# Fitting an antibody Fv to an HPt domain-containing protein

The target is an HPt domain-containing protein from Flavobacteriaceae: MEQPNLNYVHKLADGNTEFLNQFISIIKSEFPEENETYINAVNAKDNKASAEIVHKLKHKFNILGLEKAYGLAVTYEEQLLKGTYDLHTEFKLILEKITTYLKTI

The starting Fv, numbered sequentially along each chain, is: VH: EVQLVQSGAEVKKPGESLRISCKGSGYDFSSRFIEWVRQMPGKGLEWMGDIYAERNTITYSPSFQGHVTISADKSISTAYLQWSSLKASDTAMYYCARKNRNFPLAFAYWGQGTLVTVSS VL: DIVMTQTPLSLPVTPGEPASISCKSSQSLFFDILGLEMLTWYLQKPGQSPQLLIYWASNRLSGVPDRFSGSGSGTDFTLKISRVEAEDVGVYYCQNNFIWHPTFGQGTKLEIK

All structures and binding effects described here are computed predictions, not laboratory measurements.

## The binding loops

The first mutant changes H:serine 31 to lysine, H:phenylalanine 33 to glutamate and H:lysine 99 to asparagine (H: and L: mark the binder's heavy and light chains; target residues have no prefix). The starting Fv, the initial working design, has no reliable pose from which to read contacts. Against it, the changes lower predicted affinity, for no identifiable reason.

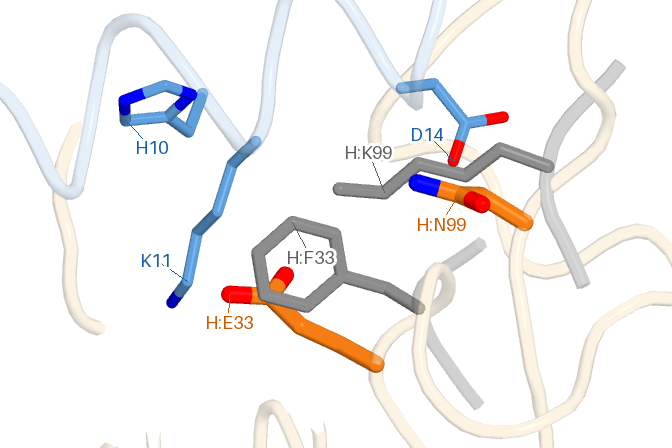
H:Phe33 to glutamate and H:Lys99 to asparagine, with old side chains gray, new ones orange and target His10, Lys11 and Asp14 blue. Each close-up shows one of several predicted models, with close polar atoms joined by dashes; the text counts only contacts that most of the models share.

Also made from the starting Fv, H:arginine 55 to phenylalanine, H:threonine 59 to arginine and L:phenylalanine 31 to methionine are a setback for predicted binding. Again no dependable pose offers an explanation.

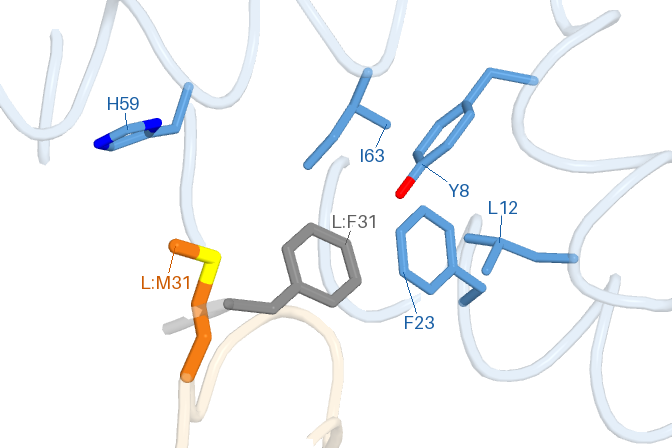
L:Phe31 to methionine, with Tyr8, Leu12, Phe23 and Ile63.

The single mutant L:isoleucine 99 to threonine is predicted to engage the target far more strongly, and becomes the working design. The complex now has a credible pose, although L:Thr99 only grazes Tyr8 and Asn62. A smaller, more polar residue may help the loop settle.

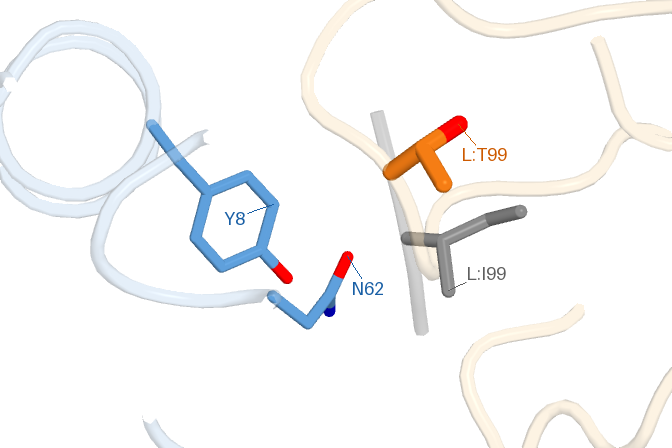
L:Ile99 to threonine, with Tyr8 and Asn62.

## Around Phe23 and Ile63

The next mutant changes L:phenylalanine 31 to histidine, L:isoleucine 33 to methionine and L:phenylalanine 98 to leucine. L:Phe31 rests on Tyr8, Asn62 and Ile63, L:Ile33 on Phe23 and Ile63, and L:Phe98 on His59, Asn62 and Tyr70. Modelled affinity is severely compromised, and the changes are dropped. The pose becomes uncertain, perhaps because polar histidine suits this oily patch poorly.

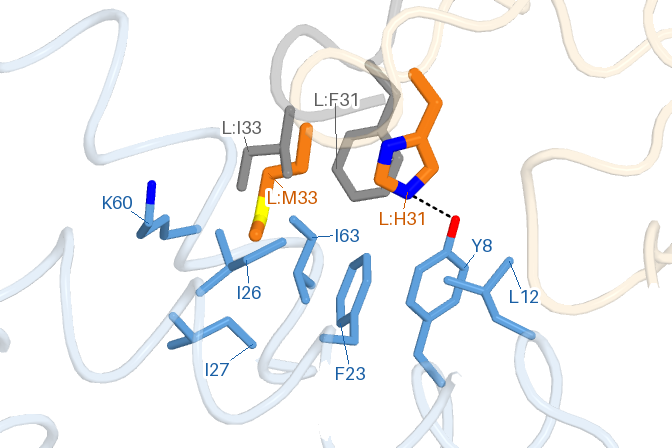
L:Ile33 to methionine and L:Phe31 to histidine, with Tyr8, Phe23 and Ile63.

L:isoleucine 33 to methionine returns alongside H:arginine 101 to tyrosine and L:histidine 101 to asparagine. H:Arg101 hydrogen-bonds to the backbone of Asp14 and Gly15, and L:His101 to Glu67. Versus the working design, this mutant is predicted to bind far worse. It cannot be placed reliably, possibly because those polar anchors are disturbed.

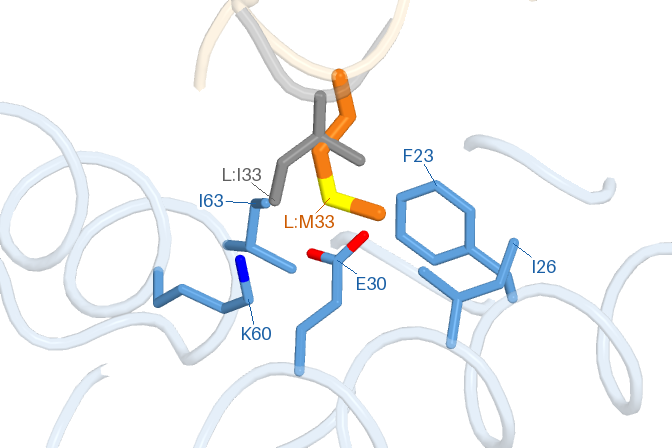
L:Ile33 to methionine, with Phe23, Ile26 and Ile63.

## Lys11 and Asp14

H:serine 31 to lysine, H:lysine 99 to leucine and L:phenylalanine 98 to leucine come together. H:Ser31 skims Asp14 and Gly15, H:Lys99 skims Lys11 and Asp14, and L:Phe98 lies against His59, Asn62 and Tyr70. The changes raise predicted affinity and are carried forward. H:Leu99 packs against Lys11, which gains a salt bridge with H:Glu35, while the L:Leu98 backbone hydrogen-bonds to Tyr8 and Asn62. Removing a positive charge beside Lys11 plausibly helps, though no change is isolated.

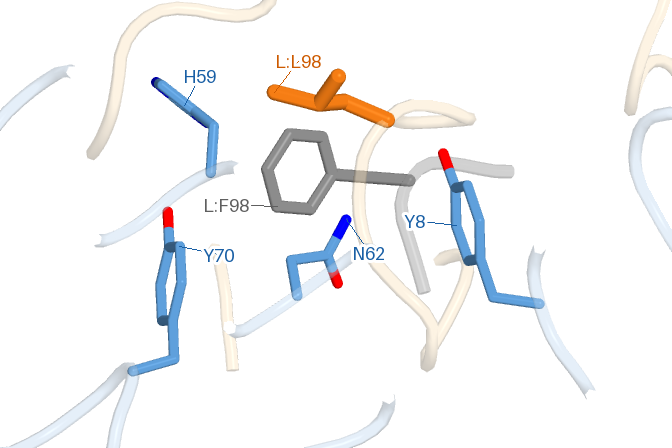
L:Phe98 to leucine, with Tyr8, His59, Asn62 and Tyr70.

Next are H:arginine 32 to histidine and H:leucine 105 to glycine. The arginine forms a salt bridge with Asp14; the leucine covers Tyr8, Lys11 and Leu12. The pair is a major setback for computed binding. H:His32 hydrogen-bonds to Asp14 without the salt bridge, and H:Gly105 scarcely reaches Leu12, so lost charge pairing and lost packing may both contribute.

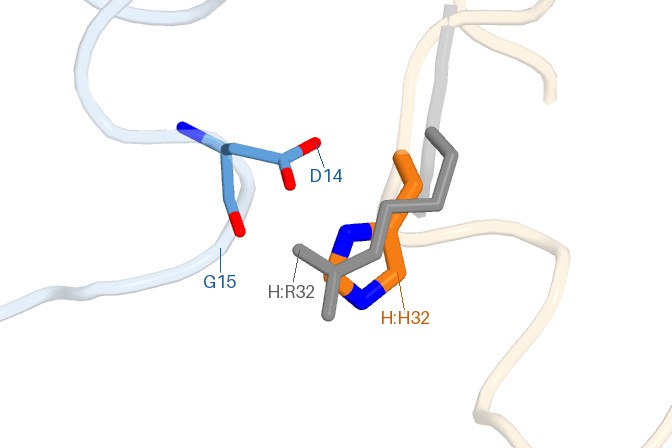
H:Arg32 to histidine, with Asp14 and Gly15.

## Asn7, Lys58 and Val74

H:threonine 57 to serine and L:glutamine 27 to isoleucine follow. The threonine leans on Asn7; the glutamine hydrogen-bonds to Lys58 and touches Val74. This mutant is expected to engage less strongly than the working design. H:Ser57 only brushes Asn7 and L:Ile27 only Tyr70, suggesting that the missing methyl group, amide or both are useful.

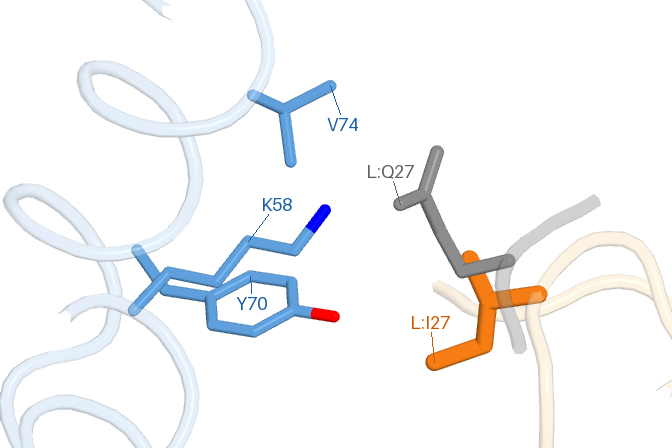
L:Gln27 to isoleucine, with Lys58, Tyr70 and Val74.

## The light-chain loops and the helices

Another mutant combines H:arginine 32 to tyrosine, L:isoleucine 33 to methionine and L:threonine 99 to isoleucine. H:Arg32 pairs with Asp14, L:Ile33 now meets Phe23 and Ile26, and L:Thr99 meets Asn62. Predicted affinity is badly compromised. H:Tyr32 touches Asp14 without a salt bridge or hydrogen bond, L:Met33 reaches Phe23, Lys60 and Ile63, and L:Ile99 still meets Asn62. The lost ion pair and the reversal of the earlier threonine change are both plausible causes.

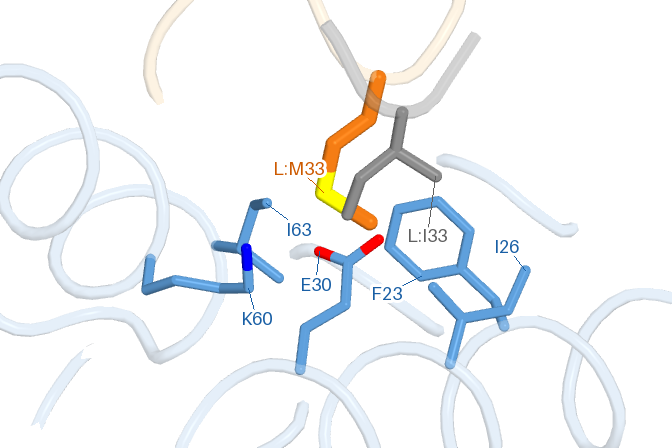
L:Ile33 to methionine, with Phe23, Lys60 and Ile63.

L:isoleucine 33 to aspartate and L:leucine 34 to aspartate replace side chains lying on Phe23 and Ile26, and on Leu12 and Phe19, respectively. Versus the working design, the mutant binds far worse in the model. L:Asp33 merely grazes His55, and L:Asp34 has no stable partner. Burying carboxylates against nonpolar residues probably costs too much hydration.

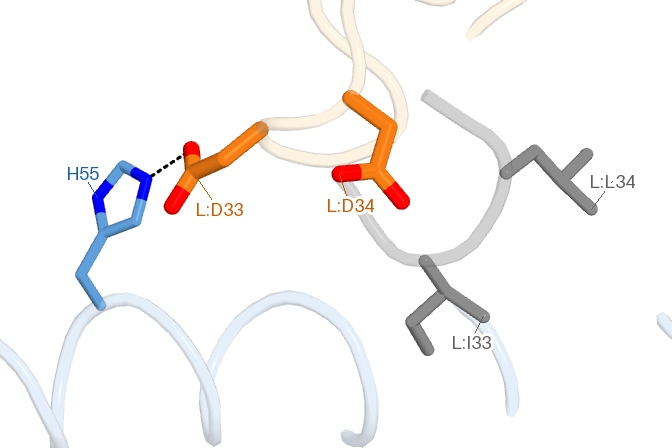
L:Ile33 and L:Leu34 to aspartate, with His55 and the old binder overlaid on the new pose.

L:aspartate 32 to glutamate accompanies L:tryptophan 100 to tyrosine. The aspartate skims Lys56; the tryptophan packs against Tyr8 and hydrogen-bonds through its backbone to Asn62. The pair raises predicted affinity and enters the working design. L:Glu32 remains peripheral, but L:Tyr100 contacts Asn7, Tyr8 and Lys11, its backbone hydrogen-bonding to Lys11. H:Tyr52 and H:Arg55 also meet His10. The smaller ring may permit a closer fit along this helix, although glutamate could contribute.

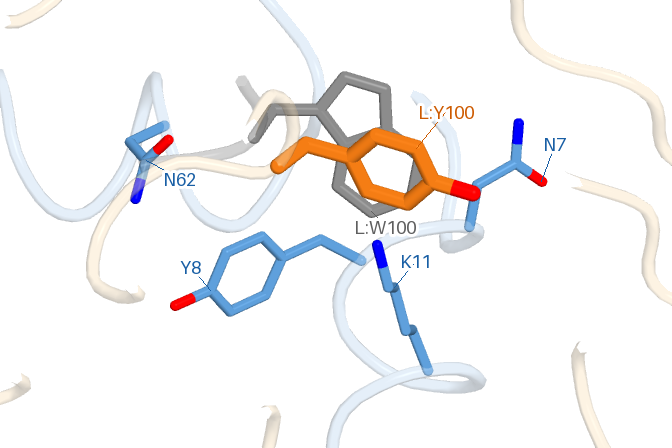
L:Trp100 to tyrosine, with Asn7, Tyr8, Lys11 and Asn62.

## From Tyr8 to Gly15

The following mutant changes H:lysine 31 to glutamine, H:aspartate 50 to glutamate and H:proline 104 to methionine. H:Asp50 forms a salt bridge with Lys11, while H:Lys31 brushes Asp14 and Gly15, and H:Pro104 brushes Leu12. It is predicted to engage less strongly. H:Glu50 keeps the bridge, the other new residues lack steady contacts, and H:Arg101 loses its hydrogen bonds with Asp14. Replacing proline may reshape that loop, despite new packing by H:Phe103.

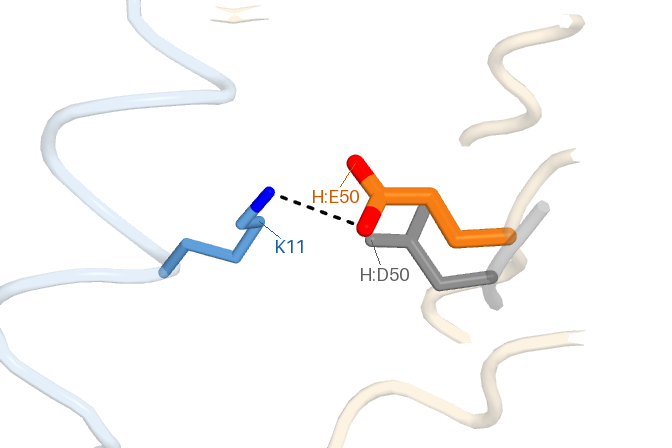
H:Asp50 to glutamate, with Lys11.

H:leucine 105 to glutamine, L:phenylalanine 31 to leucine and L:tyrosine 100 to phenylalanine all alter residues touching Tyr8. H:Leu105 also covers Lys11 and Leu12, and L:Phe31 covers Leu12, Phe23 and Ile63. Computed affinity is heavily compromised. H:Gln105 hydrogen-bonds to the Lys11 backbone but leaves Tyr8, L:Leu31 retains only Ile63, and L:Phe100 loses Lys11. Thinner central packing is a likely explanation.

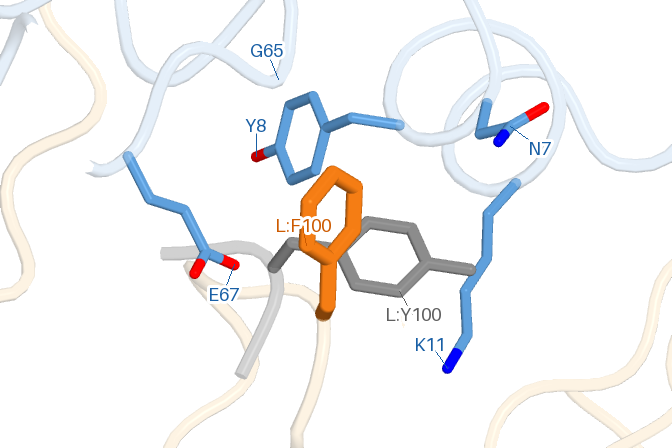
L:Tyr100 to phenylalanine, with Asn7, Tyr8 and Lys11.

H:lysine 31 to aspartate reverses a charge at the fringe of Asp14 and Gly15. This mutant is predicted to bind about as well as the working design, which keeps its lysine. Aspartate makes the same glancing contacts, suggesting that charge matters little here.

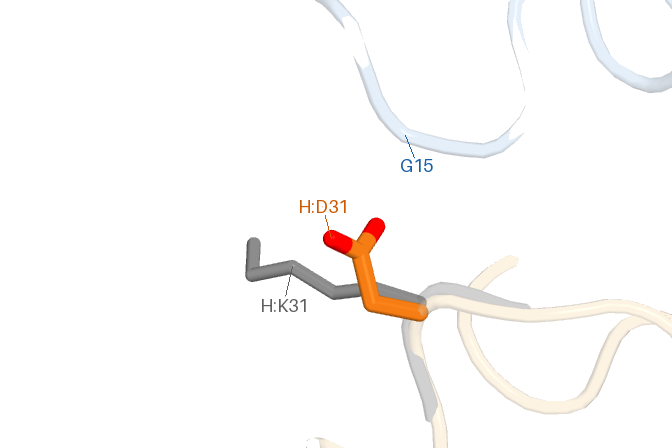
H:Lys31 to aspartate, with Gly15.

## From Asn7 to Ile26

H:aspartate 50 to arginine, H:threonine 59 to valine and L:leucine 34 to valine are tested together. H:Asp50 pairs with Lys11, H:Thr59 skims Asn7, and L:Leu34 rests on Leu12 and Phe19. The changes sharply lower predicted affinity. No trustworthy pose remains; arginine may repel Lys11, and valine may be too short to replace leucine.

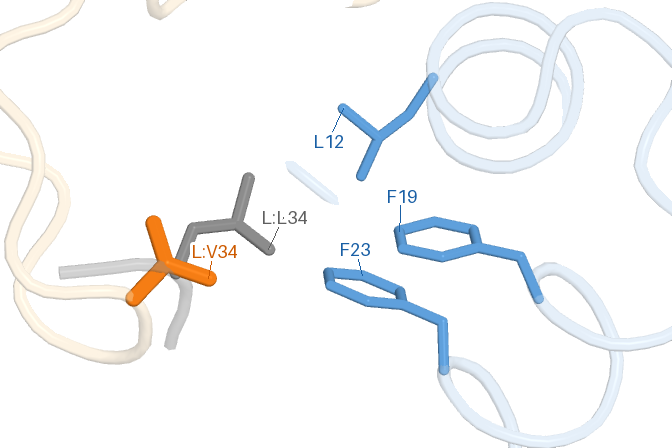
L:Leu34 to valine, overlaid on the earlier design's pose, with Leu12, Phe19 and Phe23.

On its own, L:isoleucine 33 to methionine alters the side chain on Phe23 and Ile26. It is roughly neutral for predicted binding, and isoleucine stays. Methionine keeps both contacts and adds Ile27 and Lys60 without evident benefit. The earlier losses in mutants carrying it therefore probably arise from their other changes, though the backgrounds differ.

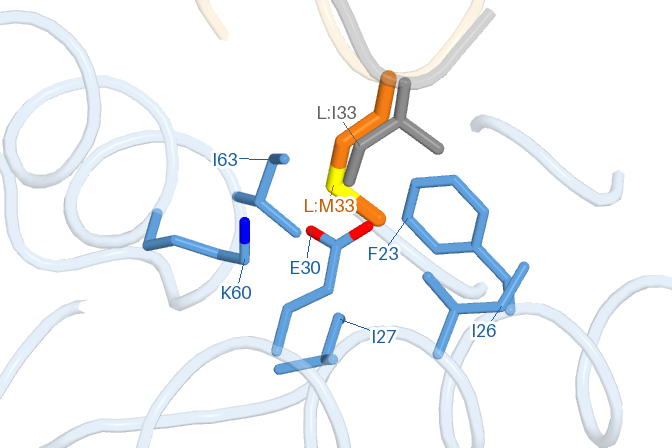
L:Ile33 to methionine, with Phe23, Ile26, Ile27 and Lys60.

## The whole interface

The best design carries H:Lys31, H:Leu99, L:Glu32, L:Leu98, L:Thr99 and L:Tyr100. Its interface is confidently modelled, and it is predicted to bind far better than the starting Fv.

Its sequence is: VH: EVQLVQSGAEVKKPGESLRISCKGSGYDFSKRFIEWVRQMPGKGLEWMGDIYAERNTITYSPSFQGHVTISADKSISTAYLQWSSLKASDTAMYYCARLNRNFPLAFAYWGQGTLVTVSS VL: DIVMTQTPLSLPVTPGEPASISCKSSQSLFFEILGLEMLTWYLQKPGQSPQLLIYWASNRLSGVPDRFSGSGSGTDFTLKISRVEAEDVGVYYCQNNLTYHPTFGQGTKLEIK

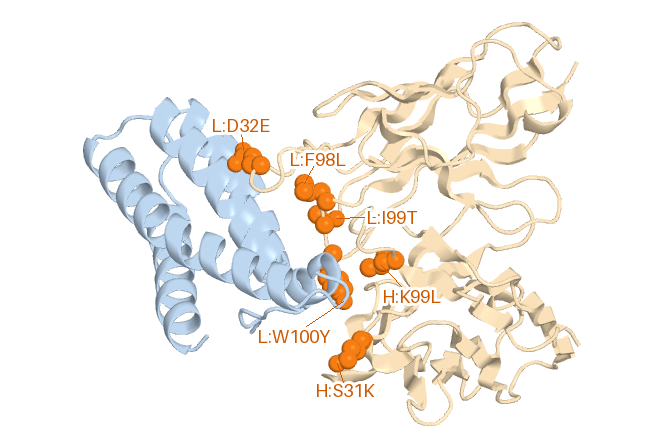
The final complex, with the target pale blue, the binder pale orange and side chains differing from the start as orange spheres.

The predictions favor complementary charges at Lys11 and Asp14. Lys11 takes acidic H:Glu35 and H:Asp50, with nonpolar H:Leu99 alongside, while Asp14 takes a salt bridge from H:Arg32 and hydrogen bonds from H:Arg101. They also favor substantial hydrophobic side chains at H:105, L:31, L:33 and L:34 over Tyr8, Leu12, Phe19, Phe23, Ile26 and Ile63. L:Tyr100 spans Asn7, Tyr8 and Lys11, and polar L:Gln27 and L:His101 meet Lys58 and Glu67. Threonine over isoleucine at L:99 is the only predicted gain traced to a single change.

H:31 tolerates either charge, and L:33 tolerates methionine. On the evidence of combined changes, the predictions disfavor positive charge beside Lys11, acids on the hydrophobic patch, replacing the arginines at Asp14, and smaller or more polar residues in the central packing.